# Nanobody mutations against a virion structural protein

The target is a virion structural protein from unclassified viruses: MPLVKKRLSIAAGATSDQVLAGTTYEYVDPGTRIVVAAAVDTVGSATADTTMDFNVNNAEFSKNASVSALVTGEPFGWNGNYAMNDMVTTGQVRNRPVITFTNGTAATRTVDVAVFIGG

The starting nanobody, numbered sequentially along its chain: QVQLQESGGGLVQAGSSLRLACAATGSIGDITIMGWYRQAPGKQRGMVAIINHKDRPYYADSVKGRFTISRDNAKNTVYLQMNSLKPEDTATYYCHAAVKERTGYGYRSYEYWGQGTQVTVSS

All structures and binding effects here, however believable, are computed predictions rather than measurements.

## N52H

What happens when histidine replaces N52 in the binder's CDR2?

The mutant is far inferior by the score to the starting design. N52 sits against target D49 and G104, hydrogen bonding to D49 and the G104 backbone. With histidine, no reliable binding arrangement emerges, perhaps because the ring cannot reproduce both bonds in that space.

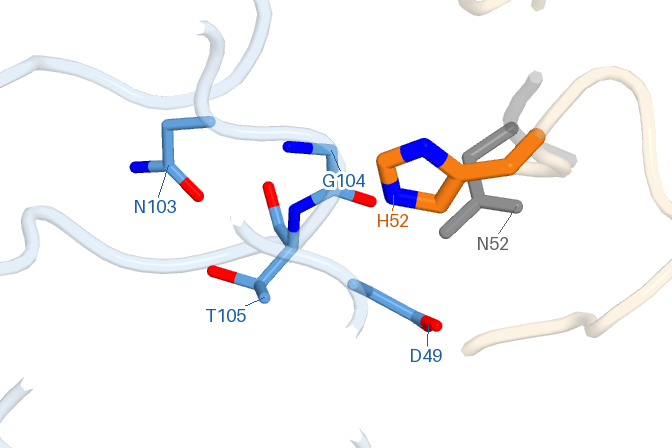
N52H overlaid on the earlier pose, with the old side chain gray, the new one orange, and target D49 and G104 among the blue residues. These views use one predicted model apiece and draw its polar contacts as dashes; the description keeps to bonds found in a majority of the models.

## Y107F

How does the binder fare without the hydroxyl of Y107 in CDR3?

By the score, Y107F is inferior. Tyrosine rests on target T15, whereas phenylalanine meets target T100, and binder K100 loses its hydrogen bond to target T102. The hydroxyl may help position the loop.

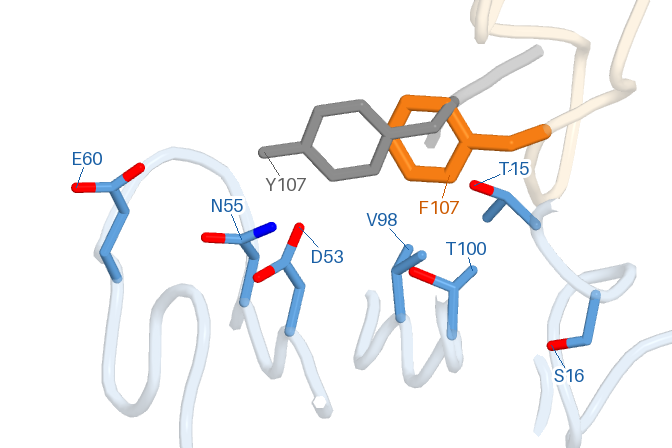
Y107F beside target T15 and T100.

## I33T

What does a polar threonine do in place of CDR1's I33?

It yields a far inferior score. Isoleucine lies against target G13 and G104, while the mutant cannot be placed with confidence. Glycines leave their backbone accessible, and the smaller threonine probably covers it less well.

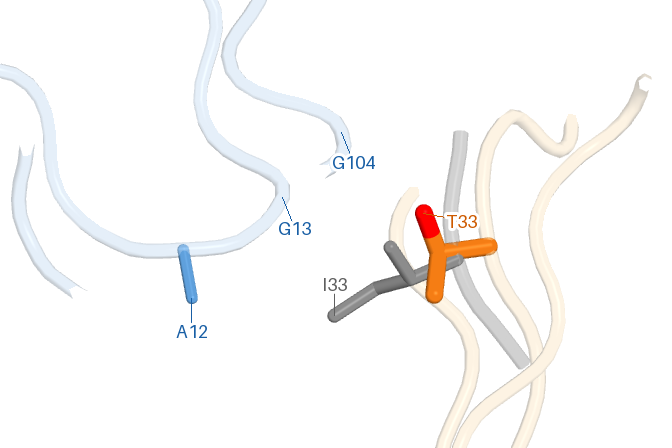
I33T overlaid on the earlier pose, near target G13 and G104.

## Y107R

How does arginine compare with tyrosine at binder position 107?

Arginine is inferior by the score. The ring that touched target T15 gives way to a flexible, charged chain, and the complex becomes too uncertain for contacts to explain the result.

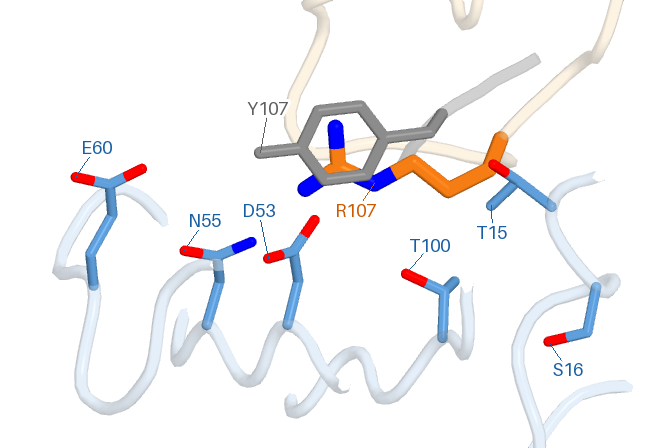
Y107R with target T15, D53 and E60.

## S109M

What follows when S109 in CDR3 becomes methionine?

This mutant scores as far inferior. Serine hydrogen bonds to the backbone of target T15. Methionine lacks the hydroxyl and needs more room, either of which could explain why no dependable complex is predicted.

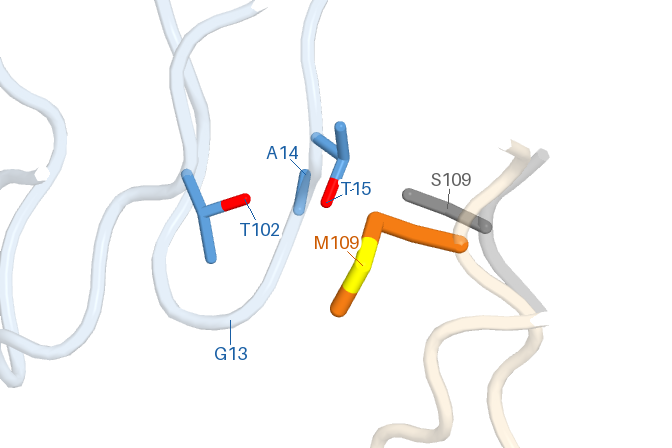
S109M overlaid on the earlier pose, near target A14 and T15.

## I33G

What if binder I33 has its side chain removed?

I33G is far inferior by the score. The side chain covering target G13 and G104 is gone, and the binder's placement is uncertain. Together with I33T, this suggests a need for nonpolar bulk.

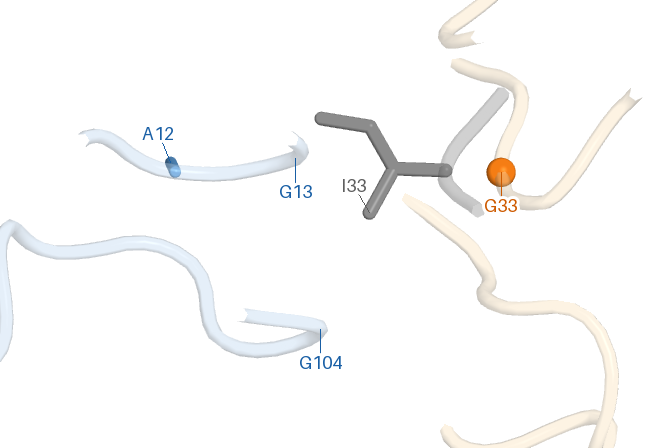
I33G overlaid on the earlier pose, near target G13 and G104.

## R56Y

What comes of exchanging CDR2's R56 for tyrosine?

The score is about level, so arginine stays. R56 forms a salt bridge with target D49, which tyrosine only grazes. Binder T32 and H53 also lose hydrogen bonds, but binder R102 gains a salt bridge to target E60, and binder I33 and K100 add packing. These shifts may cancel out.

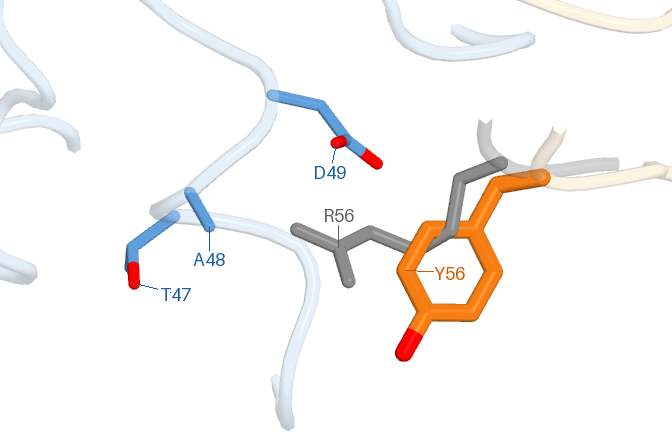
R56Y beside target T47 and D49.

## I33L

How does leucine, an isomer of isoleucine, do at binder position 33?

The two are comparable by the score, and I33 is kept. Leucine still touches target G13 but trades target G104 for A12, with a few other contacts shifting too. Similar nonpolar volume appears to be enough.

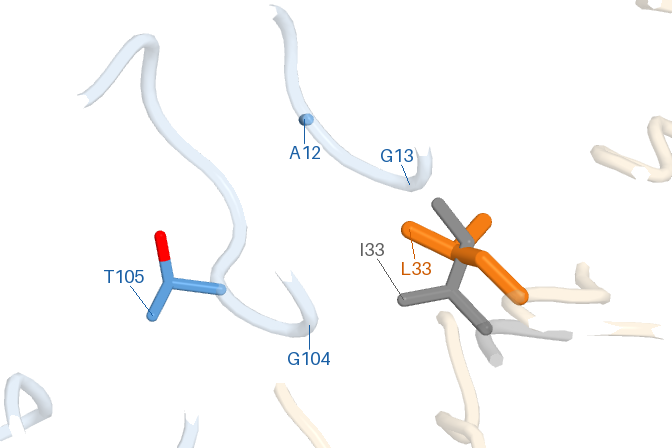
I33L with target A12, G13 and G104.

## R56E

What does reversing the charge of binder R56 do?

It makes the design far inferior by the score, with no trustworthy pose. Glutamate cannot keep arginine's salt bridge to target D49 and probably repels that acid, a penalty the neutral tyrosine would escape.

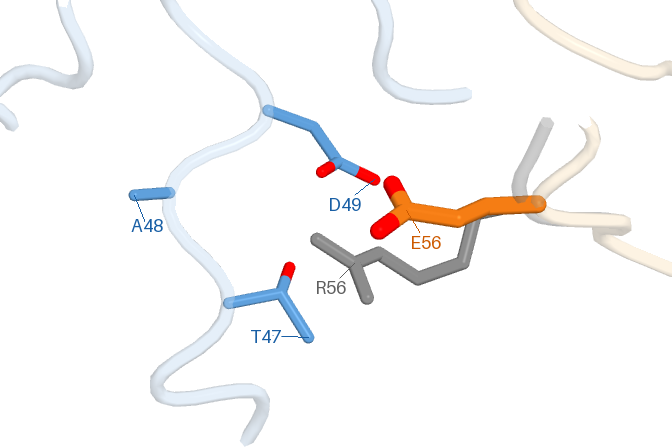
R56E overlaid on the earlier pose, near target T47 and D49.

## K54G

What happens when glycine takes the place of K54 in CDR2?

The mutant is superior by the score and becomes the working design. Lysine touches target T51 and hydrogen bonds to target S66, while glycine makes no lasting contact. Elsewhere, binder R102 gains a salt bridge to target E60, and binder I33 and K100 settle against target A12 and T102, respectively. Binder T32, H53 and K100 lose hydrogen bonds.

Glycine may let the binder seat differently. However, R56Y brings similar shifts without an advantage, so contacts alone do not explain the gain.

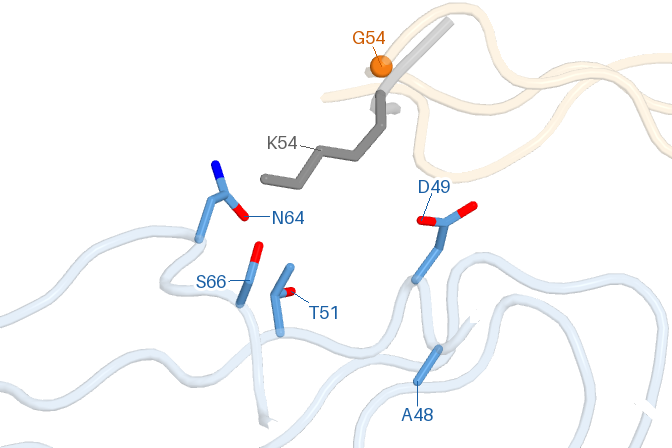
K54G beside target T51 and S66.

## G29S

With K54G in place, what does serine do at CDR1's G29?

The result is far inferior by the score to the working design. G29 has no persistent target contact, yet the mutant's placement is unreliable. Contacts offer no explanation, though the loop may need glycine's backbone freedom.

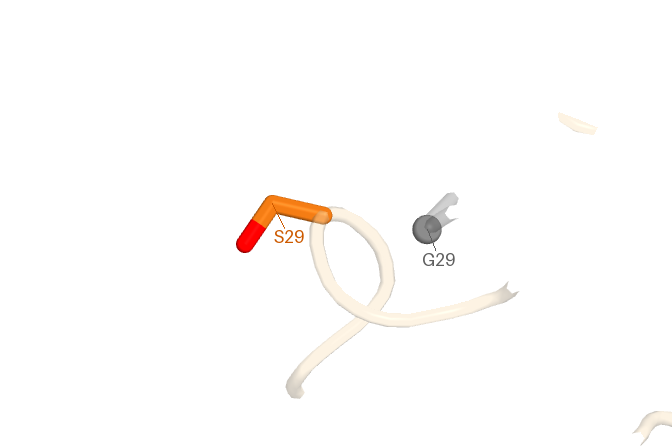
G29S, with no target residue close enough to be drawn.

## A98S

What is the effect of adding a hydroxyl to A98 in CDR3?

By the score, A98S is far inferior. Alanine's methyl group rests on target G13, whereas serine yields no convincing complex. The hydroxyl may be buried without a hydrogen bonding partner.

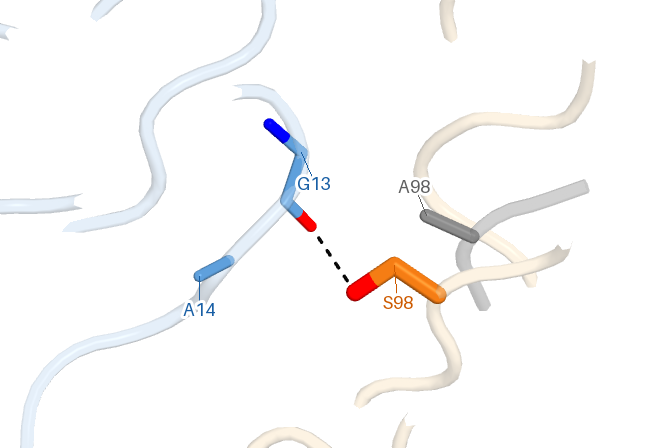
A98S next to target G13 and A14.

## R56N

How does asparagine fare at binder position 56?

It proves far inferior by the score. In the working design, R56 lies against target T47 and D49, hydrogen bonding to the first and pairing its charge with the second. The mutant's pose is uncertain. Since neutral tyrosine was tolerated before K54G, lost reach may matter alongside lost charge.

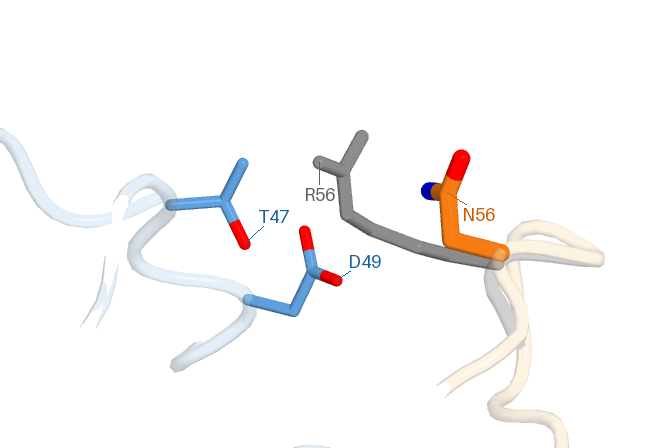
R56N overlaid on the earlier pose, near target T47 and D49.

## T32I

What if T32 in CDR1 becomes isoleucine?

Isoleucine is superior by the score, and T32I joins K54G in the working design. Both side chains touch target G13 and T102. Binder S109 gains packing against target T15, while binder I33 loses target A12. Threonine's hydrogen bond to the target G13 backbone had already gone with K54G, so a larger nonpolar group may fill this spot at little cost.

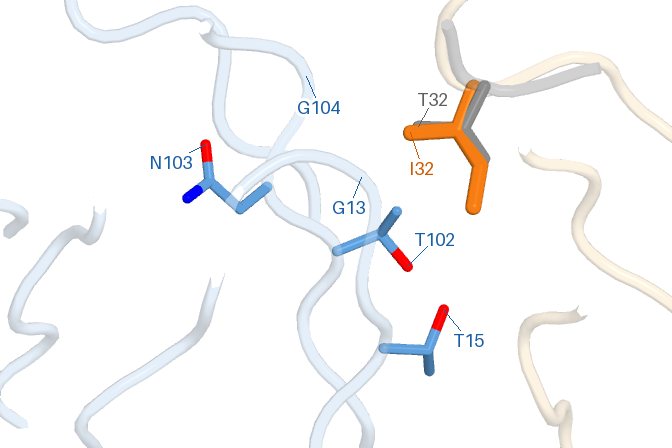
T32I with target G13 and T102.

## I32A

How does alanine compare with the binder's new I32?

Its score is far inferior. Where isoleucine sits against target G13 and T102, alanine only brushes them and G104, and binder S109 loses its packing with target T15. Nonpolar character apparently needs sufficient size here.

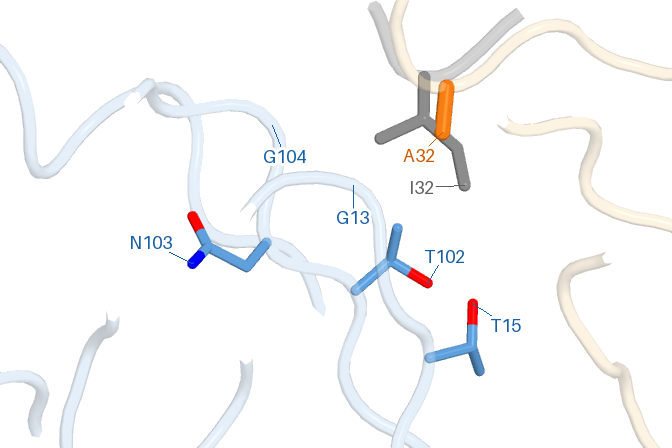
I32A beside target G13, T102 and G104.

## Y107S

What happens if binder Y107 becomes serine, a hydroxyl without the ring?

The mutant is inferior by the score. In the working design, Y107 leans on target D53 and hydrogen bonds to target E60. Serine scarcely reaches target T15, D53 and T100, and is probably too short to bond with E60.

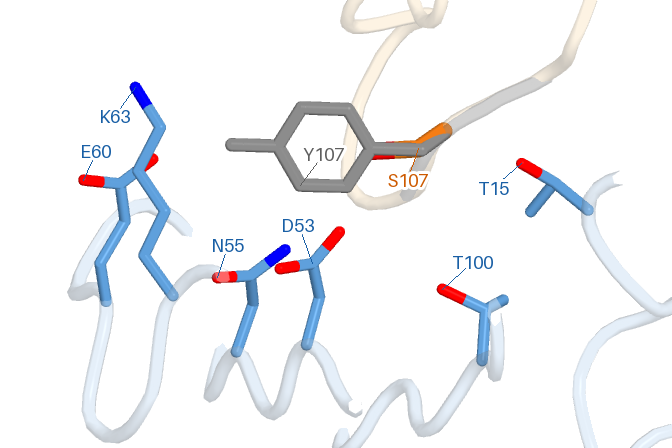
Y107S with target T15, D53, E60 and T100.

## The design with T32I and K54G

The best design overall carries T32I and K54G. It is far superior by the score to the start, and its interface is predicted with confidence.

Its sequence is: QVQLQESGGGLVQAGSSLRLACAATGSIGDIIIMGWYRQAPGKQRGMVAIINHGDRPYYADSVKGRFTISRDNAKNTVYLQMNSLKPEDTATYYCHAAVKERTGYGYRSYEYWGQGTQVTVSS

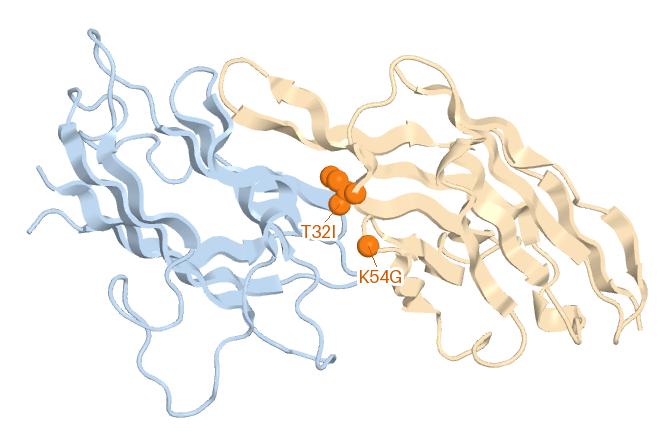
The whole final complex, with the target pale blue, the binder pale orange and the mutated positions as orange spheres.

## What does this target want from a binder?

The predictions favor nonpolar cover over target G13, T102 and G104. In the binder, that means isoleucine at 32, isoleucine or leucine at 33, and alanine at 98.

Around this patch, they favor partners for the target's acids. Binder N52, R56 and Y58 engage target D49, binder K100 pairs with target D53, and binder R102 and Y107 reach target E60. Position 56 of the binder seems to need a large, non-acidic side chain, tyrosine leads every alternative tried at 107, and the small S109 bonds to the target T15 backbone.

The predictions also favor glycine at binder positions 29 and 54, although neither steadily touches the target. They argue against shrinking 32, 33 or 56, adding a hydroxyl at 98, placing bulkier residues at 52 or 109, and setting a negative charge opposite target D49.